Tuning a nanobody against a bacterial N-acetyltransferase

The starting design is a 113-residue nanobody that lies across a helix and its neighbouring loop and strand on the target, bacterial [ribosomal protein bS18]-alanine N-acetyltransferase. None of these binders has been made or tested, and all structures and binding effects are computed predictions.

Target sequence: MVDLGPDHLPRLMEIERRSFASPWREGDFLYWFGFTGALCLGWAEADGLVAYALGYRRDQSFHLTSLAVVPERRRQGVAWTLLQRVLRWAADQGATRCTLEVRATNGAALRLYARAGFRQMERRAGYYEDPPDDGVIMEIEIL

Starting nanobody: QVQLQESGGGLVQAGGSLRLSCAASGNISGFDGVGWYRQAPGKEREFVAAINEGGSGNYADSVKGRFTISRDNAKNTVYLQMNSLKPEDTAVYYCASGPWDYWGQGTQVTVSS

Structure prediction before any mutation:
Amino acid sequence: MVDLGPDHLPRLMEIERRSFASPWREGDFLYWFGFTGALCLGWAEADGLVAYALGYRRDQSFHLTSLAVVPERRRQGVAWTLLQRVLRWAADQGATRCTLEVRATNGAALRLYARAGFRQMERRAGYYEDPPDDGVIMEIEIL
Amino acid sequence: QVQLQESGGGLVQAGGSLRLSCAASGNISGFDGVGWYRQAPGKEREFVAAINEGGSGNYADSVKGRFTISRDNAKNTVYLQMNSLKPEDTAVYYCASGPWDYWGQGTQVTVSS
Repeated sequence: MVDLGPDHLPRLMEIERRSFASPWREGDFLYWFGFTGALCLGWAEADGLVAYALGYRRDQSFHLTSLAVVPERRRQGVAWTLLQRVLRWAADQGATRCTLEVRATNGAALRLYARAGFRQMERRAGYYEDPPDDGVIMEIEIL
Repeated sequence: QVQLQESGGGLVQAGGSLRLSCAASGNISGFDGVGWYRQAPGKEREFVAAINEGGSGNYADSVKGRFTISRDNAKNTVYLQMNSLKPEDTAVYYCASGPWDYWGQGTQVTVSS
């Protein structure tokens, strides 16, 4: 696991564009790196970065903003391992809850988060625009 | 809980300089990093520069070498020194923190050719 910074931008942008319909722009990552309360955690292998997580702690809550794995490493436990590391990091920072939003049509992510103990708290119609989709708000208590 | 207020915008000729300020007040515990975004009419808001609590800055490629971000933690203020201004820099400039929870009202920068 490695802390991400501006030197990782080319690879981050590659993964981001392959992972999301509405990817962050390079400037959004550069802005994100300016915050000490922001998590920028990567999983690097010999061939470079294969996954990353972004999140931000606010008060007693940690919000997981993004979790992405390169397509060729999906379904190999990478997302699960990274998520467990994120939850440990959030707990070490004093967070007692973790929250996230996910597309209602993202079955793989919904199953991952449910396996980790996240519960659906709300479903918001039309939450995502490109392409249109509902958003599922999920939360886990961190003990 | 953090309130942000920009100042220092105005009209300037191409090649000129302006210095923007972003002053923070309220609950400063959320005043960690600060960034500047800008938005020209009909365009999406774009990143300009950010500075972390320790004073290290990140810049968009379009402004590197011309703009310098700095901070004065005693005054809870972040500055954007804009040199060698171009008409393409014309926009409303916003400061942001938290990361995207707190935004200023914006200050207009207009660069005439």

Numbering runs sequentially along each chain and follows no antibody scheme. Residues belong to the binder unless marked as the target's.

Target Y31 sits at the centre of the interface, surrounded by the binder's Y37, F47, A50 and CDR3, whose backbone hydrogen-bonds to it. In CDR1, D32 meets the target loop at F35, T36 and G37. Salt bridges join E44 to target R25 and D101 to target R58. This design is the first lead, and each variant is built on the current lead and compared with it.

1. S97T+D101Y changes two CDR3 residues: S97, whose backbone hydrogen-bonds to target Y31, and D101, the partner of target R58. Predicted binding is about the same, so the lead stands. T97 keeps the backbone bond, and Y101 rests against the arginine, suggesting that packing can make up for the lost salt bridge.

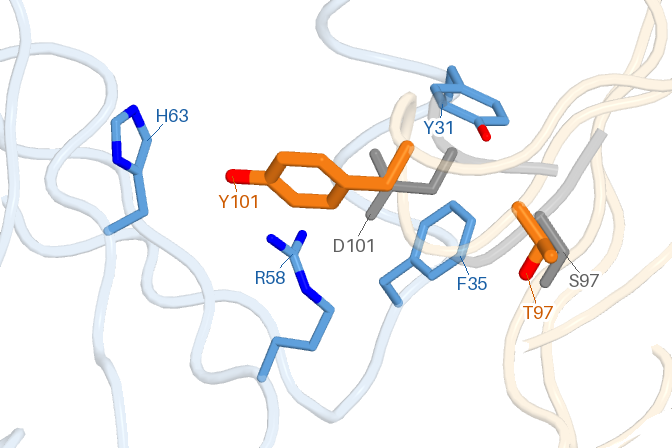
S97T+D101Y is shown near target Y31 and R58, with old side chains in gray, new ones in orange and target residues in blue. In every panel, a dashed line is a polar contact in that particular model; the text counts only contacts that most of the models share.

2. S29D+P99F+W100F alters a CDR1 serine with no lasting contact, a proline touching target Y31, W32, F35 and Y56, and a tryptophan touching target W24, D28, Y31 and W32. The variant is predicted to bind more weakly and is dropped. F100 keeps the tryptophan's partners, F99 reaches target G37 and A38 but no longer packs against Y31, and N58 loses its hydrogen bond to target L30. D29 makes no contact. Extra bulk at 99 or a smaller ring at 100 may spoil the fit.

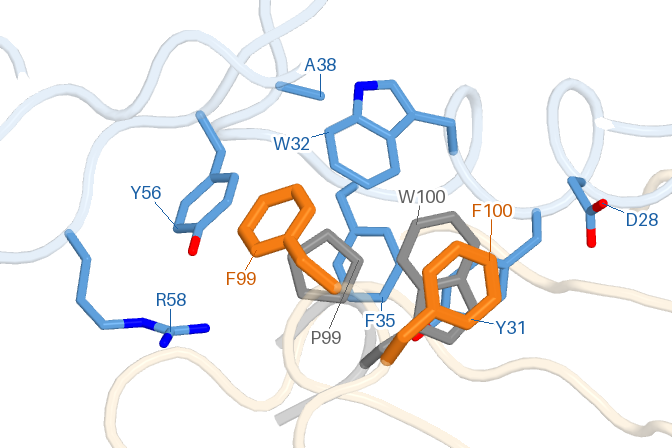
P99F+W100F is shown among target D28, Y31, W32, F35 and Y56.

3. I51V+N58Y lies in CDR2, where I51 grazes target G34 and N58 touches target L30 and hydrogen-bonds to its backbone. The predicted effect is positive, and this becomes the current lead. Y58 gives up the hydrogen bond and spreads over target P6, F33 and G34, while V51 remains marginal. A ring covering this largely nonpolar patch is the likely gain, although the mutations are not tested separately.

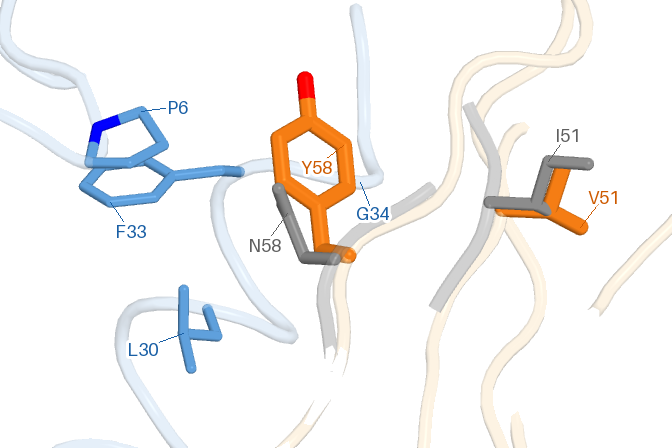
I51V+N58Y is shown beside target P6, L30, F33 and G34.

4. E53L+P99A replaces a CDR2 glutamate that skims target T36 and the proline lodged among the target's aromatic rings. The variant is predicted to bind more tightly, and both mutations are carried forward. L53 lies against target T36 and bonds to it through the backbone, while A99 retains target W32 and Y56. The backbones of G33 and G98 now bond to target Y31, with G98 releasing target R58. Leucine may suit the threonine's methyl group, and removing proline may let CDR3 settle differently.

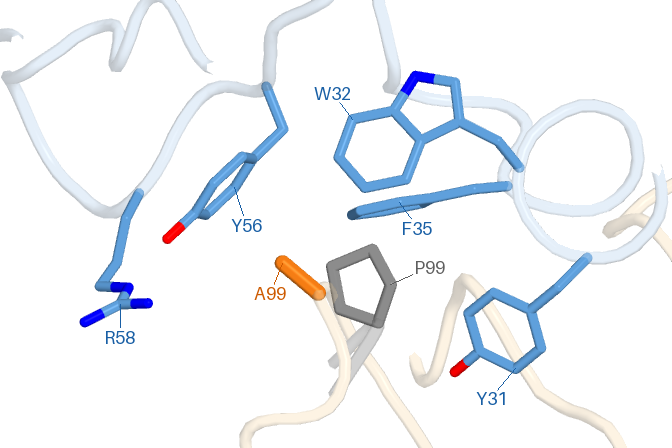
P99A is shown with target Y31, W32, F35 and Y56.

5. A50W+Y59R changes A50, which sits against target Y31, and Y59, which only brushes target L30. The predicted effect is strongly negative, and the lead is kept. No reliable binding pose emerges, so new contacts cannot be assigned. Tryptophan plausibly needs more room than exists beside target Y31.

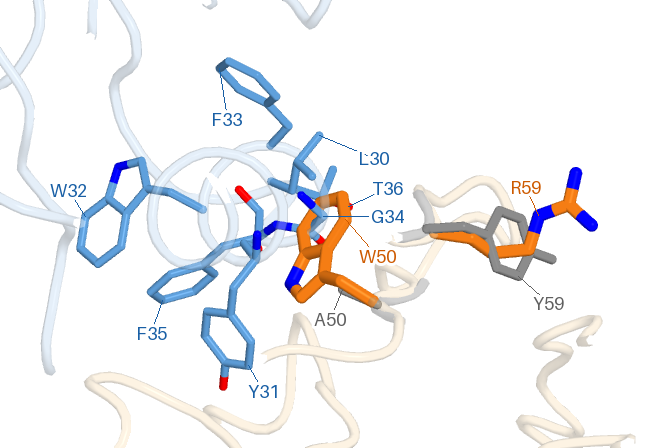
A50W+Y59R is laid onto the lead's pose near target L30, Y31 and G34.

6. V51T+G98I alters V51, at the fringe of target G34, and G98, whose backbone bonds to target Y31. This variant is predicted to bind much more weakly and is discarded. I98 touches target F35 but lacks the backbone bond, while T51 stays peripheral. Branching close to the backbone may distort CDR3, and a polar residue at 51 could also unsettle the nanobody's own packing.

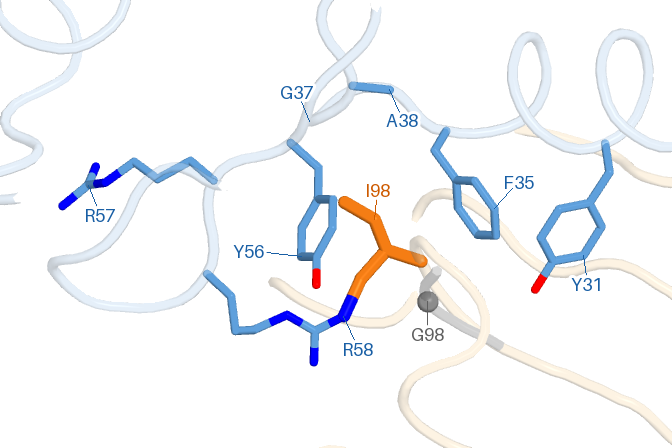
G98I is shown near target Y31, F35, Y56 and R58.

7. Y58R+D101R replaces the tyrosine now covering target P6, L30, F33 and G34, and an aspartate that in this lead scarcely reaches target Y56 and R58. The predicted effect is large and negative, so neither is kept. The complex cannot be placed with confidence. Arginine probably suits the nonpolar patch poorly, and at 101 it may repel target R58.

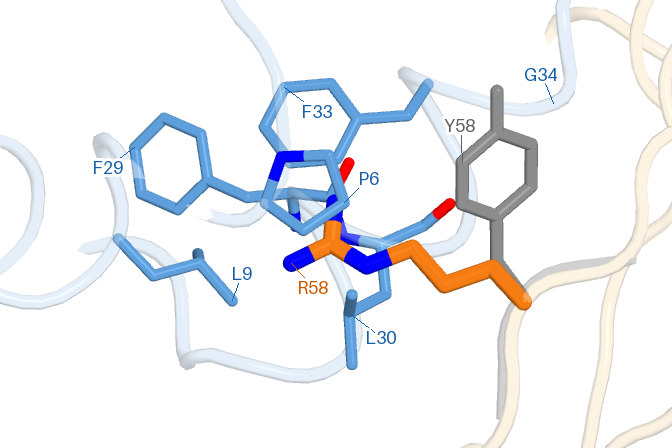
Y58R is laid onto the lead's pose beside target P6, L30, F33 and G34.

8. A50P+D101E changes the alanine against target Y31 and the aspartate at the edge of target Y56 and R58. The pair is predicted to bind more weakly and is set aside. The longer E101 hydrogen-bonds to target Y56 and forms a salt bridge with target R58. However, P50 loses contact, and the links from D32, G33 and L53 to target F35, Y31 and T36, respectively, are lost or reduced. Proline probably disturbs more than glutamate adds.

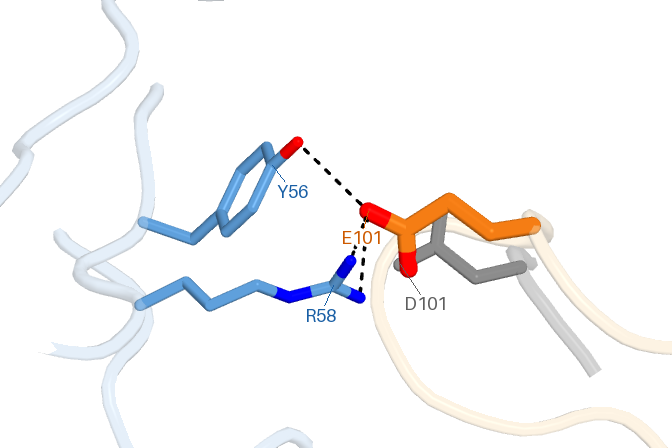
D101E is shown with target Y56 and R58.

9. G57A+G98F+D101E combines that aspartate mutation with changes at G57, which has no stable contact, and G98, which bonds to target Y31. The predicted effect is neutral, and the lead stays. F98 keeps its backbone bond and meets target F35, Y56 and R58, E101 again forms its salt bridge, and A57 touches nothing steadily. Backbone bonds to target Y31 move from A96 and S97 to A99 and W100. The contacts do not explain why the added packing brings no gain.

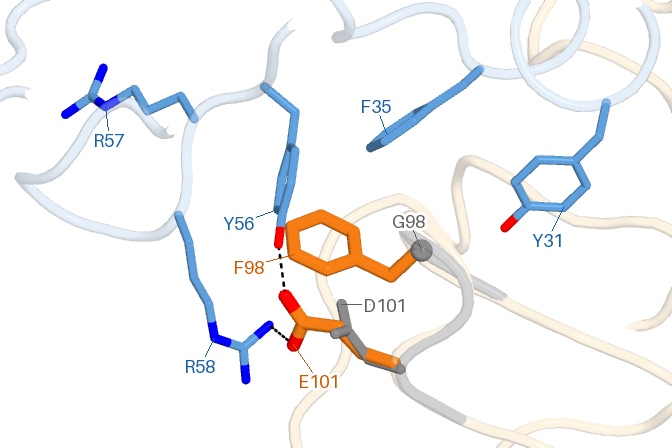
G98F+D101E is shown among target Y31, F35, Y56 and R58.

10. G33V+Y58D+A99G involves every CDR: G33 bonds to target Y31, Y58 covers the patch around target F33, and A99 touches target W32 and Y56. Predicted binding is far weaker, and the variant is dropped. It has no dependable pose. Crowding at 33, charge on a nonpolar surface and a looser CDR3 are all possible causes.

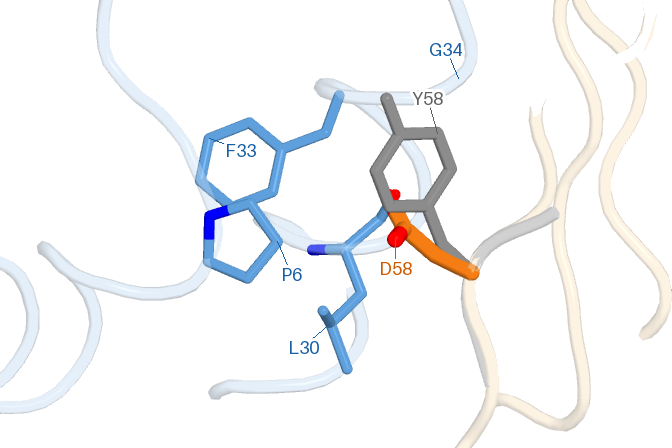
Y58D is laid onto the lead's pose near target P6, L30, F33 and G34.

11. G35F+N52T+S97G changes G35, which lightly touches target Y31, N52, which rests on target G34, and S97, with its backbone bond to target Y31. A strongly negative predicted effect leaves the lead in place. The pose is uncertain, but the large ring at 35 is a reasonable suspect because it could crowd target Y31.

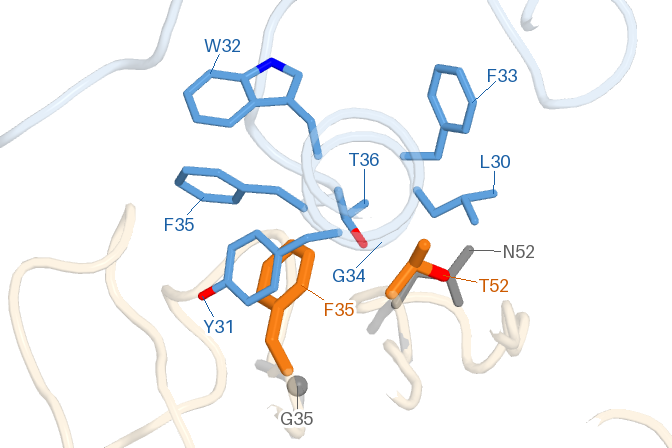
G35F+N52T is laid onto the lead's pose beside target Y31, G34 and T36.

12. G33D+W100V replaces the glycine bonded to target Y31 and the tryptophan against target W24, D28, Y31 and W32. The result is predicted to bind much more weakly and is not kept. No trustworthy arrangement is found. Valine is unlikely to fill the tryptophan's space, and aspartate may add unwelcome charge and bulk at 33.

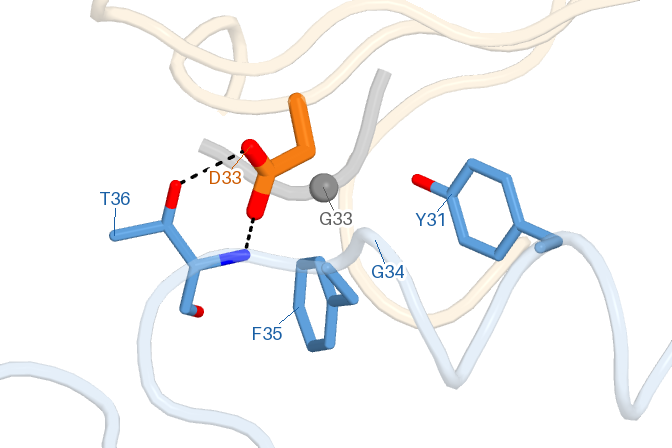
G33D is shown near target Y31, G34, F35 and T36.

13. Y58L+D101Y swaps the ring over target P6, L30, F33 and G34, and the aspartate just touching target Y56 and R58. The predicted effect is strongly negative, so the lead holds. The binder shifts, L58 reaches only target F33, and Y101 has no lasting partner. D32 leaves target F35, and the backbones of G33 and R45 lose their bonds to target Y31 and R25. Since D101Y is tolerated in variant 1, the likelier lesson is that 58 needs a broad ring as well as nonpolar character.

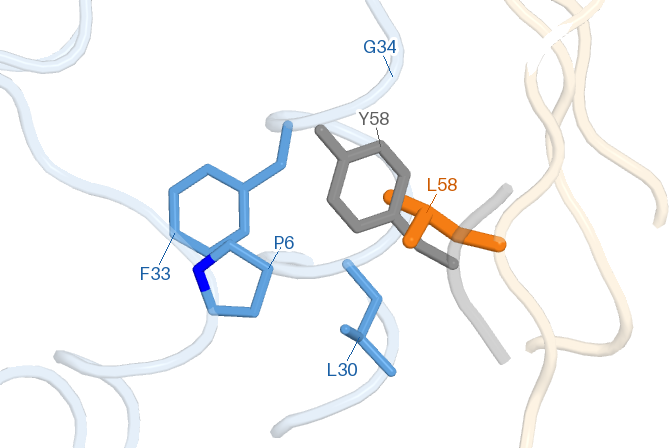
Y58L is shown with target P6, L30, F33 and G34.

14. N52S+S97G shortens the residue on target G34 and the one whose backbone bonds to target Y31. Predicted binding is essentially unchanged, as is the lead. Both contacts survive, so neither appears to need its original side chain. This also makes S97G an unlikely cause of the loss in variant 11.

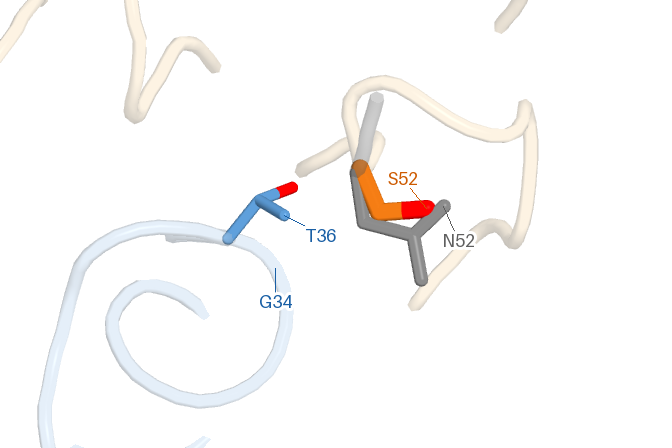
N52S is shown beside target G34 and T36.

15. D32T+L53F changes D32, which touches target F35 and T36 and bonds to the backbone of target T36 and G37, along with L53, which lies on target T36. The predicted effect is about neutral, and neither is adopted. Both new residues touch and hydrogen-bond to target T36, though T32 gives up target F35 and G37. This edge seems to accept varied side chains while that threonine stays engaged.

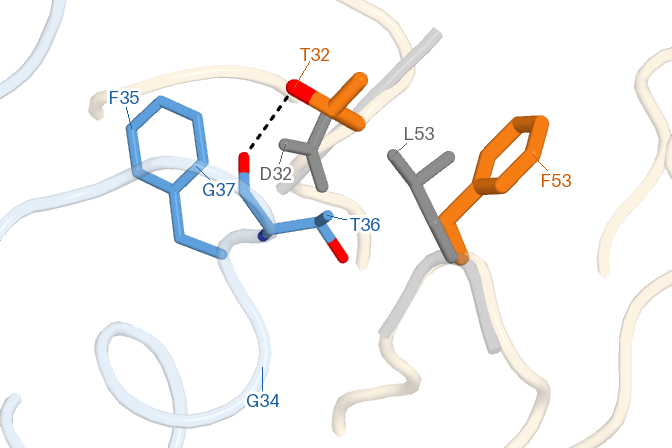
D32T+L53F is shown along target G34, F35, T36 and G37.

16. Y58R+D101W replaces the tyrosine on the patch around target F33 and the aspartate near target Y56 and R58. It is predicted to bind far more weakly and is rejected. As in variant 7, no convincing pose forms. That this happens without a positive charge at 101 points toward the shared Y58R, though W101 may contribute.

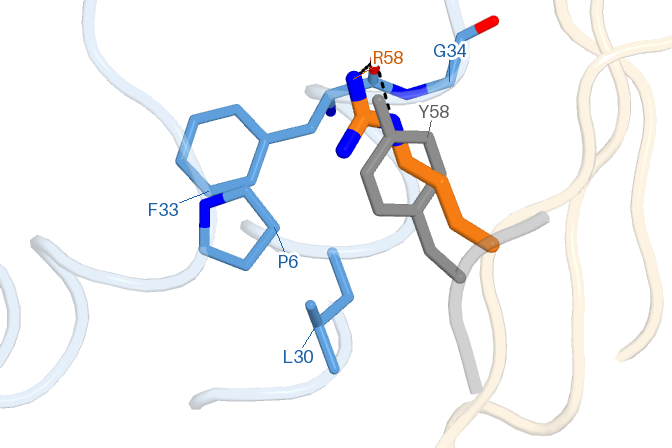
Y58R is shown near target P6, L30, F33 and G34.

17. G35Q+A99S alters the glycine grazing target Y31 and the alanine against target W32 and Y56. Here the predicted effect is sharply negative, and the lead remains. With no reliable pose, the cause is uncertain. Glutamine may crowd position 35, as proposed for phenylalanine, and serine's hydroxyl may fit poorly between aromatic rings.

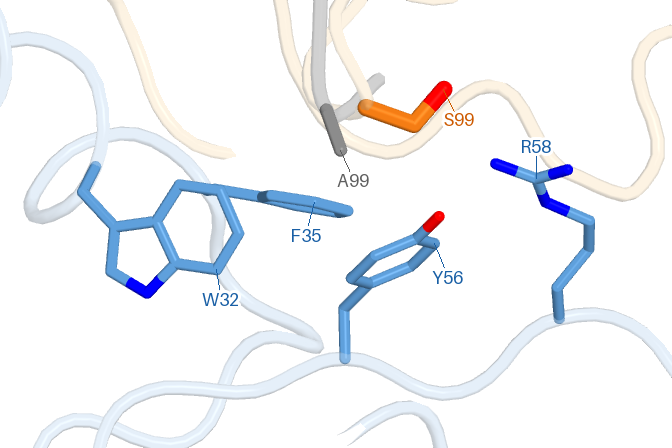
A99S is laid onto the lead's pose among target W32, F35, Y56 and R58.

18. G30Y+G98F+D101E changes a CDR1 glycine with no stable contact, the glycine bonded to target Y31, and the aspartate bordering target Y56 and R58. The variant is predicted to bind more tightly and becomes the current lead. Y30 lies against target R58 and hydrogen-bonds to target D59. F98, E101 and the CDR3 backbone behave much as in variant 9, so target R58 is now held by both rings and a salt bridge. That comparison suggests Y30 makes the difference, but it may depend on its partners, and G57A is also absent here.

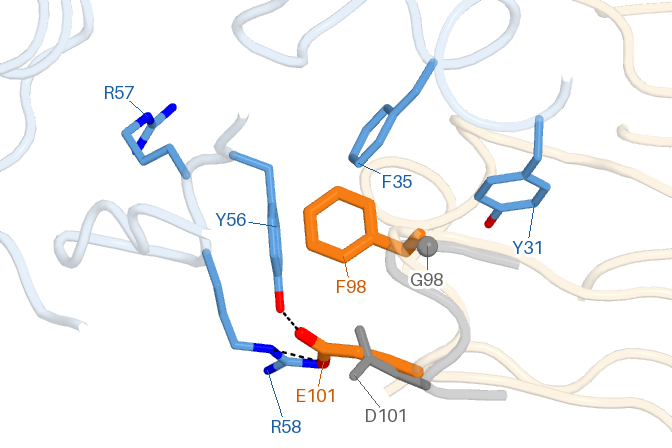
G98F+D101E is shown with target Y31, F35, Y56 and R58.

The best design overall is variant 18, which carries G30Y+I51V+E53L+N58Y+G98F+P99A+D101E. It is predicted to bind far more tightly than the start, and its interface is modelled with confidence.

Final nanobody: QVQLQESGGGLVQAGGSLRLSCAASGNISYFDGVGWYRQAPGKEREFVAAVNLGGSGYYADSVKGRFTISRDNAKNTVYLQMNSLKPEDTAVYYCASFAWEYWGQGTQVTVSS

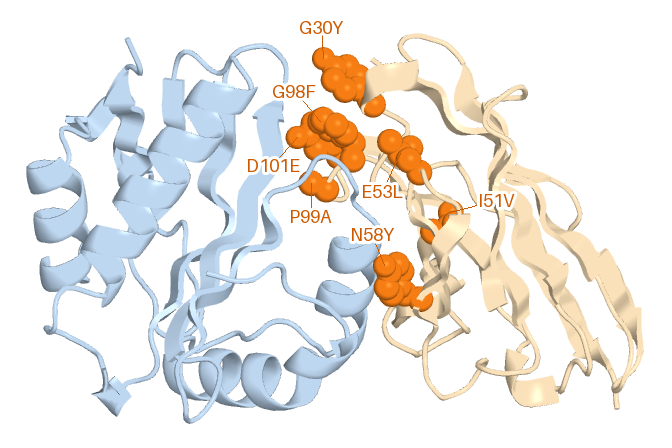
The final complex is shown with the target in pale blue, the binder in pale orange and the side chains that differ from the start as orange spheres.

The predictions favor a binder that encloses target Y31 with Y37, F47, A50 and W100, supported by backbone hydrogen bonds from G33 and CDR3. Small residues appear to make room for this fit: glycine at 33 and 35, and alanine at 50 and 99. Around that centre, they favor tyrosine at 58 for the nonpolar patch of target P6, L30, F33 and G34, with aspartate or threonine at 32 and leucine or phenylalanine at 53 to engage target T36. Near target R58, the preferred combination is Y30, F98 and E101.

The predictions argue against bulk at 33, 35 or 50, proline at 50, charge or leucine at 58, isoleucine at 98, and a smaller residue at 100. Because every variant combines mutations, these preferences are inferences about each position.